Biochemist: The target is small ribosomal subunit protein eS17 from the DPANN group: MGRIKTDMVKRVSIQLVETHPEKFSRNFERNKEALKGLAEVRSKKLRNVIAGYSVRLKRQSEEGTKSRRKKL

The starting nanobody, numbered sequentially along its chain, is: QVQLVESGGGSVQAGGSLRLSCAASGNTSSIITYGWFRQAPGKEREGVAALIPKIYIIYYADSVKGRFTVSLDNAKNTVYLQMNSLKPEDTALYYCAAANRLAKFDGLSDEEYDYWGQGTQVTVSA

Here is the predicted structure of the unmutated complex.
């Protein structure tokens, strides 16, 4: 996957998590199922990449919130 | 500039099928997102589906999931909306839209789109 496509997949993953924060979690299999309900994705590989990145986003958000309480 | 022309509208009985086409011309390589919208009389225009061609991701409104399918013919720069199991509630003027950017959300908000077709009428009788 080229650099431009990788950037777009990251942006789509952020879009999905921000639009449907309640449907995504730190659990990969749950996020894969949530993605099936939200979007049609041409390939399993791409779906897995988006689901995996969504786990990372949720982990960072939840861990960042706990770590950054003092900052904001 | 981008120009969009819809076709394939018509009248069918409930349970029937139609396939809409959206032919894009002009600077089609700049298109990042396509959208399908519809407007019933007296109602606000609502998003039906959105497609990101480069990575082939499609969003659907809940009201059409499982019944409508979007596809793309890259060689013809044409986006299709296959509408199955049609209901009287699907009666509307259907529009194709395009944007040179990724939508902030799922692409089902008409304010995210810059280019619009003239629309094609779909009528579903009971």
């Amino acid at each position: 996957m080229g650099r431009i496509k990788t950037d777009m997949v990251k942006r789509v993953s952020i879009q999905l998590v921000e639009t449907h924060p309640e449907k995504f979690s730190r659990n990969f299999e749950r996020n894969k199922e949530a993605l099936k309900g939200l979007a049609e994705v041409r390939s399993k590989k791409l779906r897995n990449v988006i689901a995996g990145y969504s786990v990372r986003l949720k982990r960072q958000s939840e861990e960042g919130t706990k770590s950054r309480r003092k900052k904001l | 500039q981008v120009q969009l022309v819809e076709s394939g509208g018509g009248s069918v009985q409930a349970g029937g099928s139609l396939r809409l086409s959206c032919a894009a011309s002009g600077n089609t390589s700049s298109i990042i997102t396509y959208g399908w919208f519809r407007q019933a009389p007296g109602k606000e225009r609502e998003g039906v589906a959105a497609l990101i061609p480069k990575i082939y991701i499609i969003y659907y409104a809940d009201s059409v999931k499982g019944r409508f399918t979007v596809s793309l013919d890259n060689a013809k720069n044409t986006v299709y909306l296959q509408m199955n199991s049609l209901k009287p509630e699907d009666t509307a003027l259907y529009y194709c839209a395009a944007a040179n950017r990724l939508a902030k959300f799922d692409g089902l908000s008409d304010e995210e789109y810059d280019y619009w077709g003239q629309g094609t009428q779909v009528t579903v009788s009971a």

Structural biologist: Every structure here, and every gain, loss or tie, is a computational estimate rather than a measurement.

Biochemist: Is binding impaired by changing the binder with I58→P, Y59→P, L102→N and A103→T?

Structural biologist: Yes, severely in the prediction, so the starting design remains the reference. There, CDR2's I58 pairs backbone to backbone with target E40, while Y59 hydrogen-bonds to target Q15 and rests on L16 and A39. In CDR3, L102 lies against target R11 and V12, and A103's backbone bonds to Q15. The variant has no reliable pose. Prolines lack an amide hydrogen and could disrupt the strand pairing, but no change is tested alone.

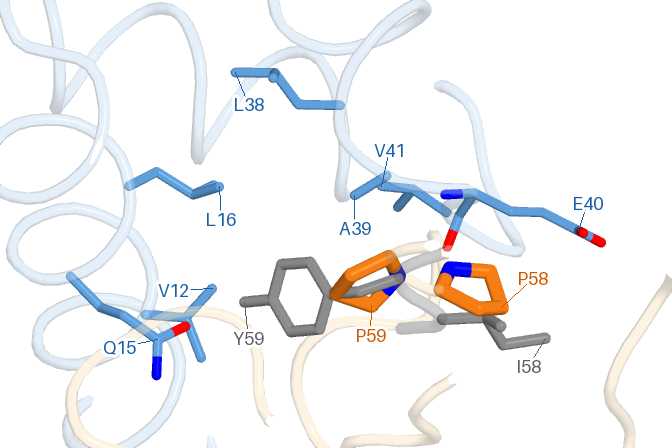
Y59→P and I58→P laid onto the earlier design's pose near target Q15, A39 and E40, with old side chains gray, new ones orange and target residues blue. Throughout, dashed lines are the polar contacts of just the one model drawn; the text follows the consensus of the predictions, so the two can differ.

Biochemist: Is A103→P alone likely to gain or lose affinity?

Structural biologist: Likely to gain, and it becomes the reference. The backbone hydrogen bond to target Q15 survives, while binder I57 loses contact with target V41. No new contact explains the gain; proline may stiffen CDR3 in a useful shape.

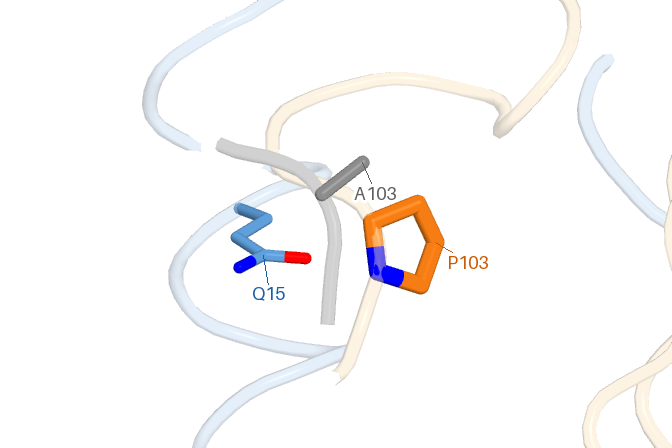
A103→P beside target Q15.

Biochemist: After F105→I, does the binder attach better?

Structural biologist: Yes, it is predicted to, and the change is kept. Both side chains sit against T19 on the target's helix, and binder I57 regains target V41. A smaller, branched hydrophobic group may let the interface settle more comfortably.

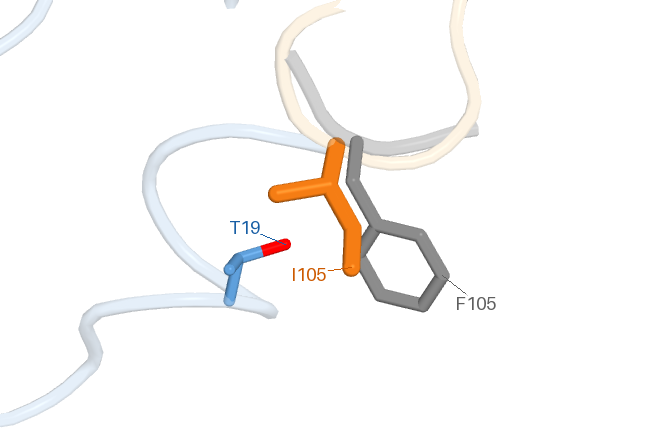
F105→I beside target T19.

Biochemist: Do L102→F and D106→F weaken binding?

Structural biologist: Not at all; predicted binding improves, and both enter the reference. In CDR3, L102 touches target M8 and R11, whereas F102 also reaches V12 and Q15. D106 has no steady partner, but F106 covers target Q15, L16 and T19. The rings probably bury more of the helix face, though this trial cannot divide the credit.

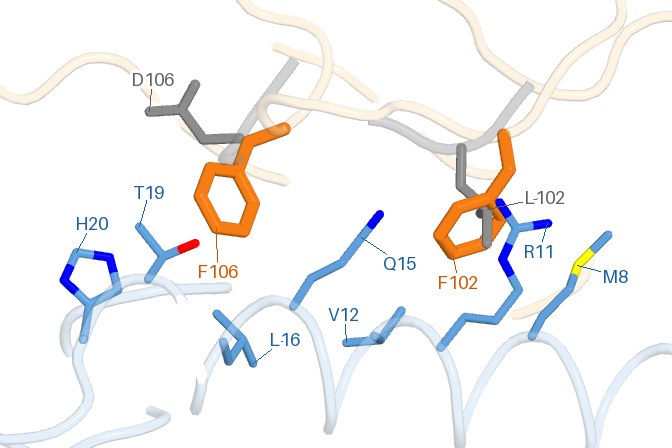
L102→F and D106→F with target M8, R11, V12, Q15, L16 and T19.

Biochemist: Should we expect A99→G to raise or lower affinity?

Structural biologist: Neither; affinity probably holds, and the reference stands. This CDR3 position makes no steady target contact as alanine or glycine, and removing its methyl group appears to matter little.

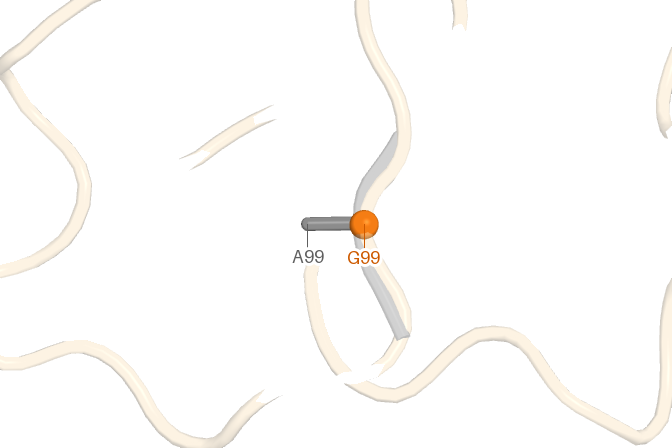
A99→G, with no target residue close enough to draw.

Biochemist: Does F102→M make the binder attach better?

Structural biologist: No, it is modelled about as before, so F102 stays. Methionine keeps target M8 and R11 but gives up V12 and Q15, and CDR1's I32 loses target M8. A flexible hydrophobic chain apparently serves as well as the ring, despite its narrower reach.

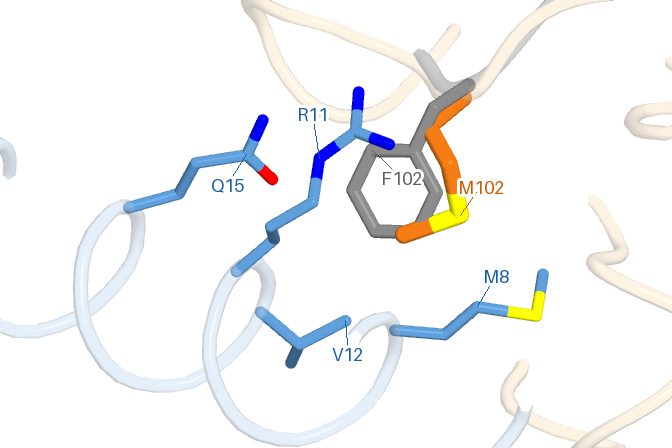
F102→M with target M8, R11, V12 and Q15.

Biochemist: Is binding impaired by I52→L?

Structural biologist: No, it is predicted to be preserved, and the reference is unchanged. In CDR2, isoleucine only grazes target M8, and leucine only grazes V12. Swapping such similar side chains at the fringe probably alters little buried surface.

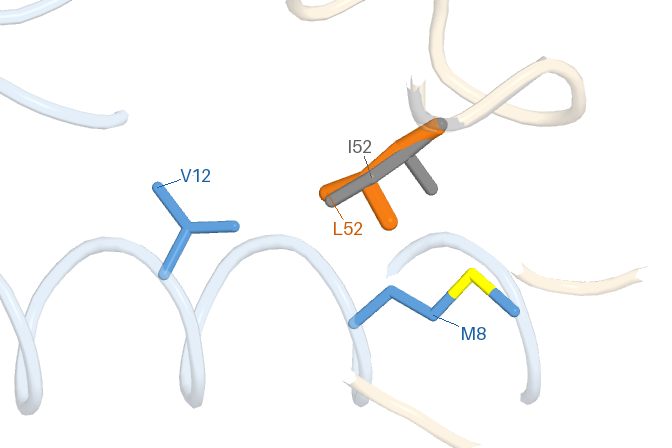
I52→L near target M8 and V12.

Biochemist: Are Y56→W and I57→L likely to gain or lose affinity?

Structural biologist: Likely to lose a great deal, so neither is kept. In the reference's CDR2, Y56 lies against target loop residue R42 and bonds to it backbone to backbone, while I57 touches target V12 and V41. The variant finds no trustworthy pose. A larger ring or different branching might disturb the pairing, but either change could be responsible.

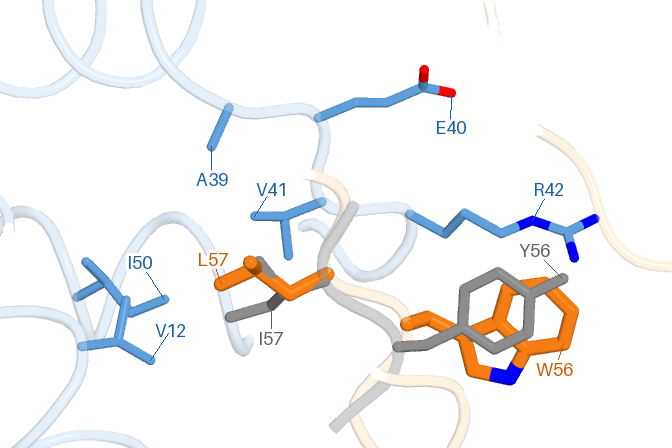
I57→L and Y56→W with target V12, V41 and R42.

Biochemist: With Y59→L and F102→E, does the binder attach better?

Structural biologist: No, far less well in the prediction, and both are dropped. L59 still meets target A39, as tyrosine does. E102 trades the ring's helix packing for a salt bridge to target R11. The pose shifts: binder I32 and K54 leave target M8, and framework Y60 stops packing against target E40. An exposed charge pair may be poor compensation for hydrophobic burial, although L59 could contribute too.

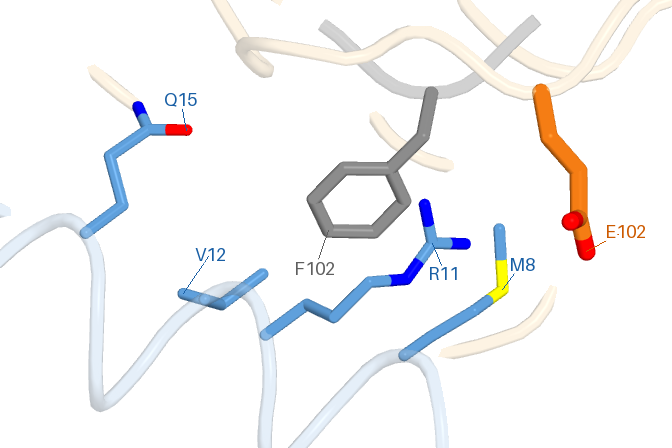
F102→E with target M8, R11, V12 and Q15.

Biochemist: Do I55→M and K104→T impair binding?

Structural biologist: Yes, predicted binding falls sharply, and the reference holds. CDR2's I55 nestles against target K5 and M8, whereas CDR3's K104 just brushes target Q15. The variant cannot be placed with confidence. I55's closer involvement makes it the likelier cause, but the changes are not separated.

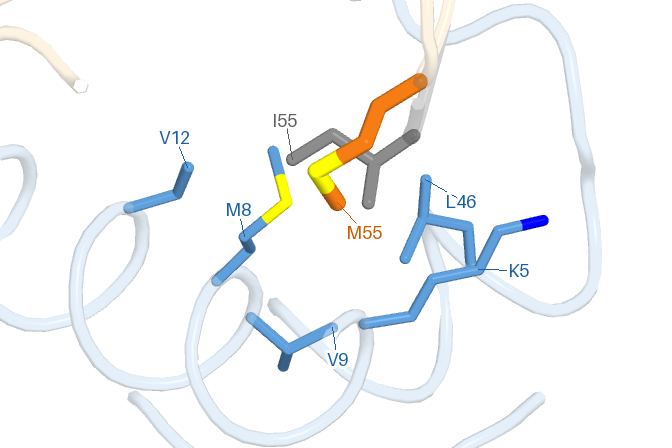
I55→M with target K5, M8, V9 and L46.

Biochemist: Would F106→S gain or lose affinity?

Structural biologist: It is expected to lose heavily, so F106 stays. The ring spans target Q15, L16 and T19, while serine scarcely reaches Q15. Binder P103 also loses its backbone bond to Q15. This single change suggests that the large hydrophobic side chain both covers the helix and steadies the neighbouring loop.

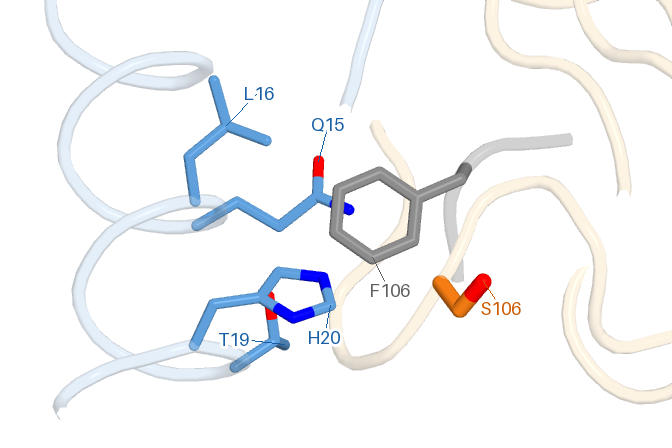
F106→S with target Q15, L16 and T19.

Biochemist: After I55→V and F102→Y, does the binder attach better?

Structural biologist: No, it is predicted to attach much less well, and we keep the reference. With no dependable pose, neither I55's contact with target K5 and M8 nor F102's helix packing can be followed into the variant. Valine is shorter and tyrosine adds a polar hydroxyl; either might spoil the fit around target M8.

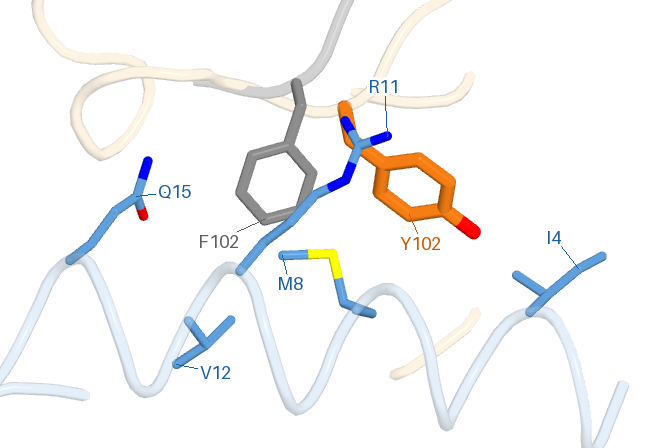
F102→Y with target M8, R11, V12 and Q15.

Biochemist: Is binding impaired by I55→N and Y59→I?

Structural biologist: Yes, greatly in the model, so both are discarded. Again the pose is uncertain. Asparagine puts a polar amide where I55 meets target K5 and M8, and isoleucine removes the ring resting on target A39. Both could cost hydrophobic packing, in unknown shares.

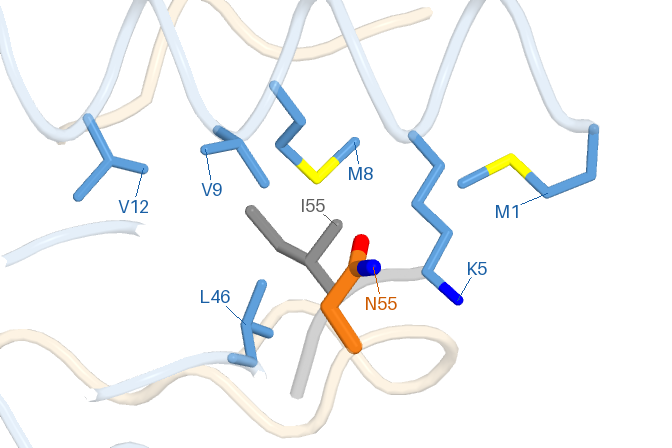
I55→N with target K5, M8, V9 and L46.

Biochemist: Is Y59→F likely to gain or lose affinity?

Structural biologist: Likely neither, and the reference keeps Y59. Phenylalanine retains target A39 and adds V12. The hydroxyl therefore seems dispensable. The ring may matter more, though proline, leucine and isoleucine appear here only alongside other changes.

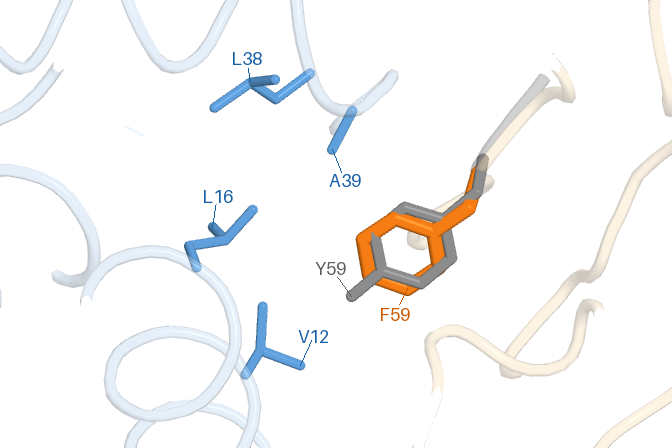
Y59→F with target V12, L16 and A39.

Biochemist: Does the binder attach better after T28→V?

Structural biologist: No, predicted attachment is about the same, and the change is not adopted. Neither residue at this CDR1 position steadily touches the target, so exchanging a hydroxyl for a methyl has little to act on.

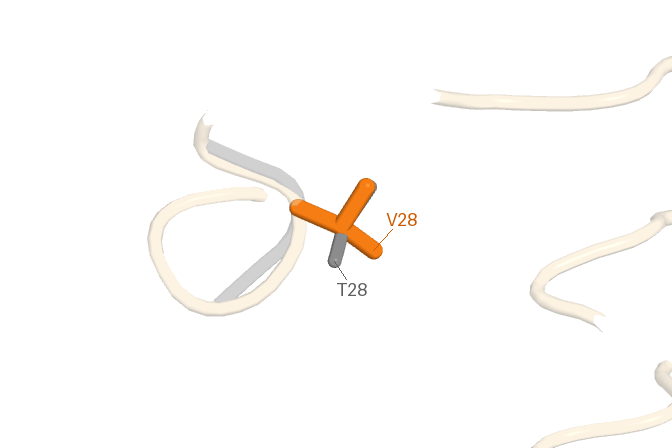
T28→V, with no target residue close enough to draw.

Biochemist: Do I55→L, I57→L, I58→L and F102→L impair binding?

Structural biologist: Yes, the computed loss is large, and the reference stands. L55 keeps target M8 but loses K5, and L102 keeps M8 and R11 but loses V12 and Q15. L57 retains target V12 and V41, while L58 preserves the E40 pairing and adds R42.

Elsewhere, binder Y56 gains target S43, and V70 makes a backbone bond to target R42. However, binder I32 leaves M8, and Y60 loses both its hydrogen bond and its packing with target E40. The new contacts apparently fail to offset the losses, though no one leucine can be blamed.

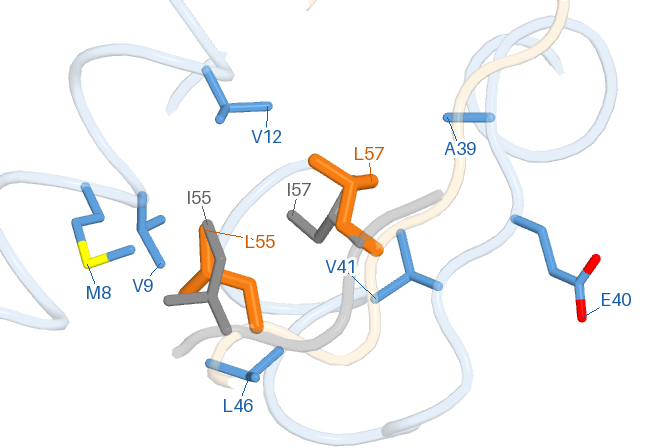
I55→L and I57→L with target M8, V12, V41 and L46.

Biochemist: Are P53→K, K54→A, I57→V and K104→E likely to gain or lose affinity?

Structural biologist: Likely to gain, and all four join the reference. In CDR2, position 53 still has no steady partner, A54 touches target M8 as lysine does, and V57 keeps V41 but releases V12. In CDR3, E104 skims target Q15 much like lysine. The unchanged I55 now reaches target L46. Smaller neighbours might let it seat more deeply, and reduced positive charge might suit this basic target, but the contacts do not establish a cause.

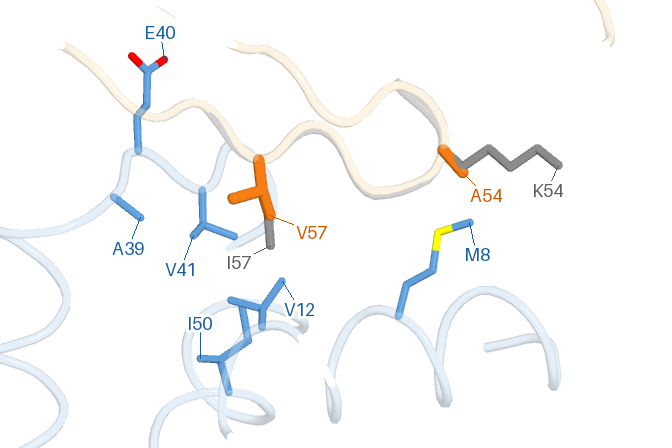
I57→V and K54→A with target M8, V12 and V41.

Biochemist: Which design comes out best overall?

Structural biologist: That one, with a confidently modelled interface and far better predicted binding than the start. It carries P53→K, K54→A, I57→V, L102→F, A103→P, K104→E, F105→I and D106→F.

Its sequence is: QVQLVESGGGSVQAGGSLRLSCAASGNTSSIITYGWFRQAPGKEREGVAALIKAIYVIYYADSVKGRFTVSLDNAKNTVYLQMNSLKPEDTALYYCAAANRFPEIFGLSDEEYDYWGQGTQVTVSA

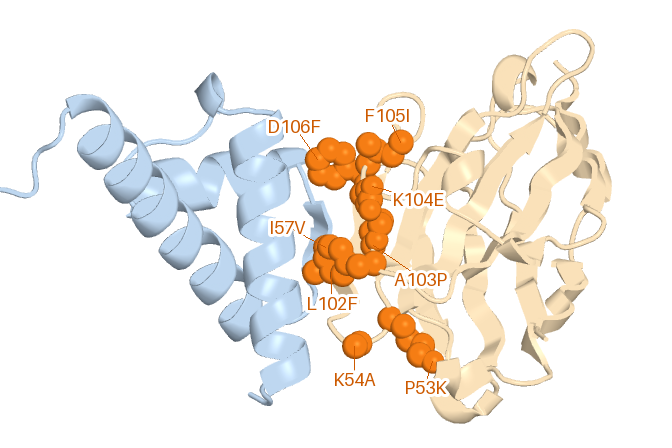
The whole final complex, with the target pale blue, the binder pale orange and side chains that differ from the start shown as orange spheres.

Biochemist: What does this target want from a binder?

Structural biologist: The predictions favor backbone pairing along its strand combined with hydrophobic cover over its helix. Binder Y56 and I58 pair with target R42 and E40, with V57 against V41 and an aromatic residue at 59 against A39. From the framework, Y60 hydrogen-bonds to target E40, and K65 to the backbone of G37.

On the helix, binder I32, A54, I55 and F102 gather around target M8. Isoleucine looks safest at 55, where it also meets target K5, V9 and L46: every replacement fares much worse, although always with other changes. Position 102 accepts phenylalanine or methionine. Proline is favored at 103, preserving the backbone bond to target Q15, and isoleucine at 105, though it has no steady contact in the final model. The clearest need is a large hydrophobic side chain at 106, over target Q15, L16 and T19.

The predictions argue against a small polar residue at 106 and, less directly, against prolines in the pairing strand or trading packing at 102 for a salt bridge. The conservative changes tried at binder positions 28, 52 and 99, at or beyond the interface's edge, bring no predicted benefit.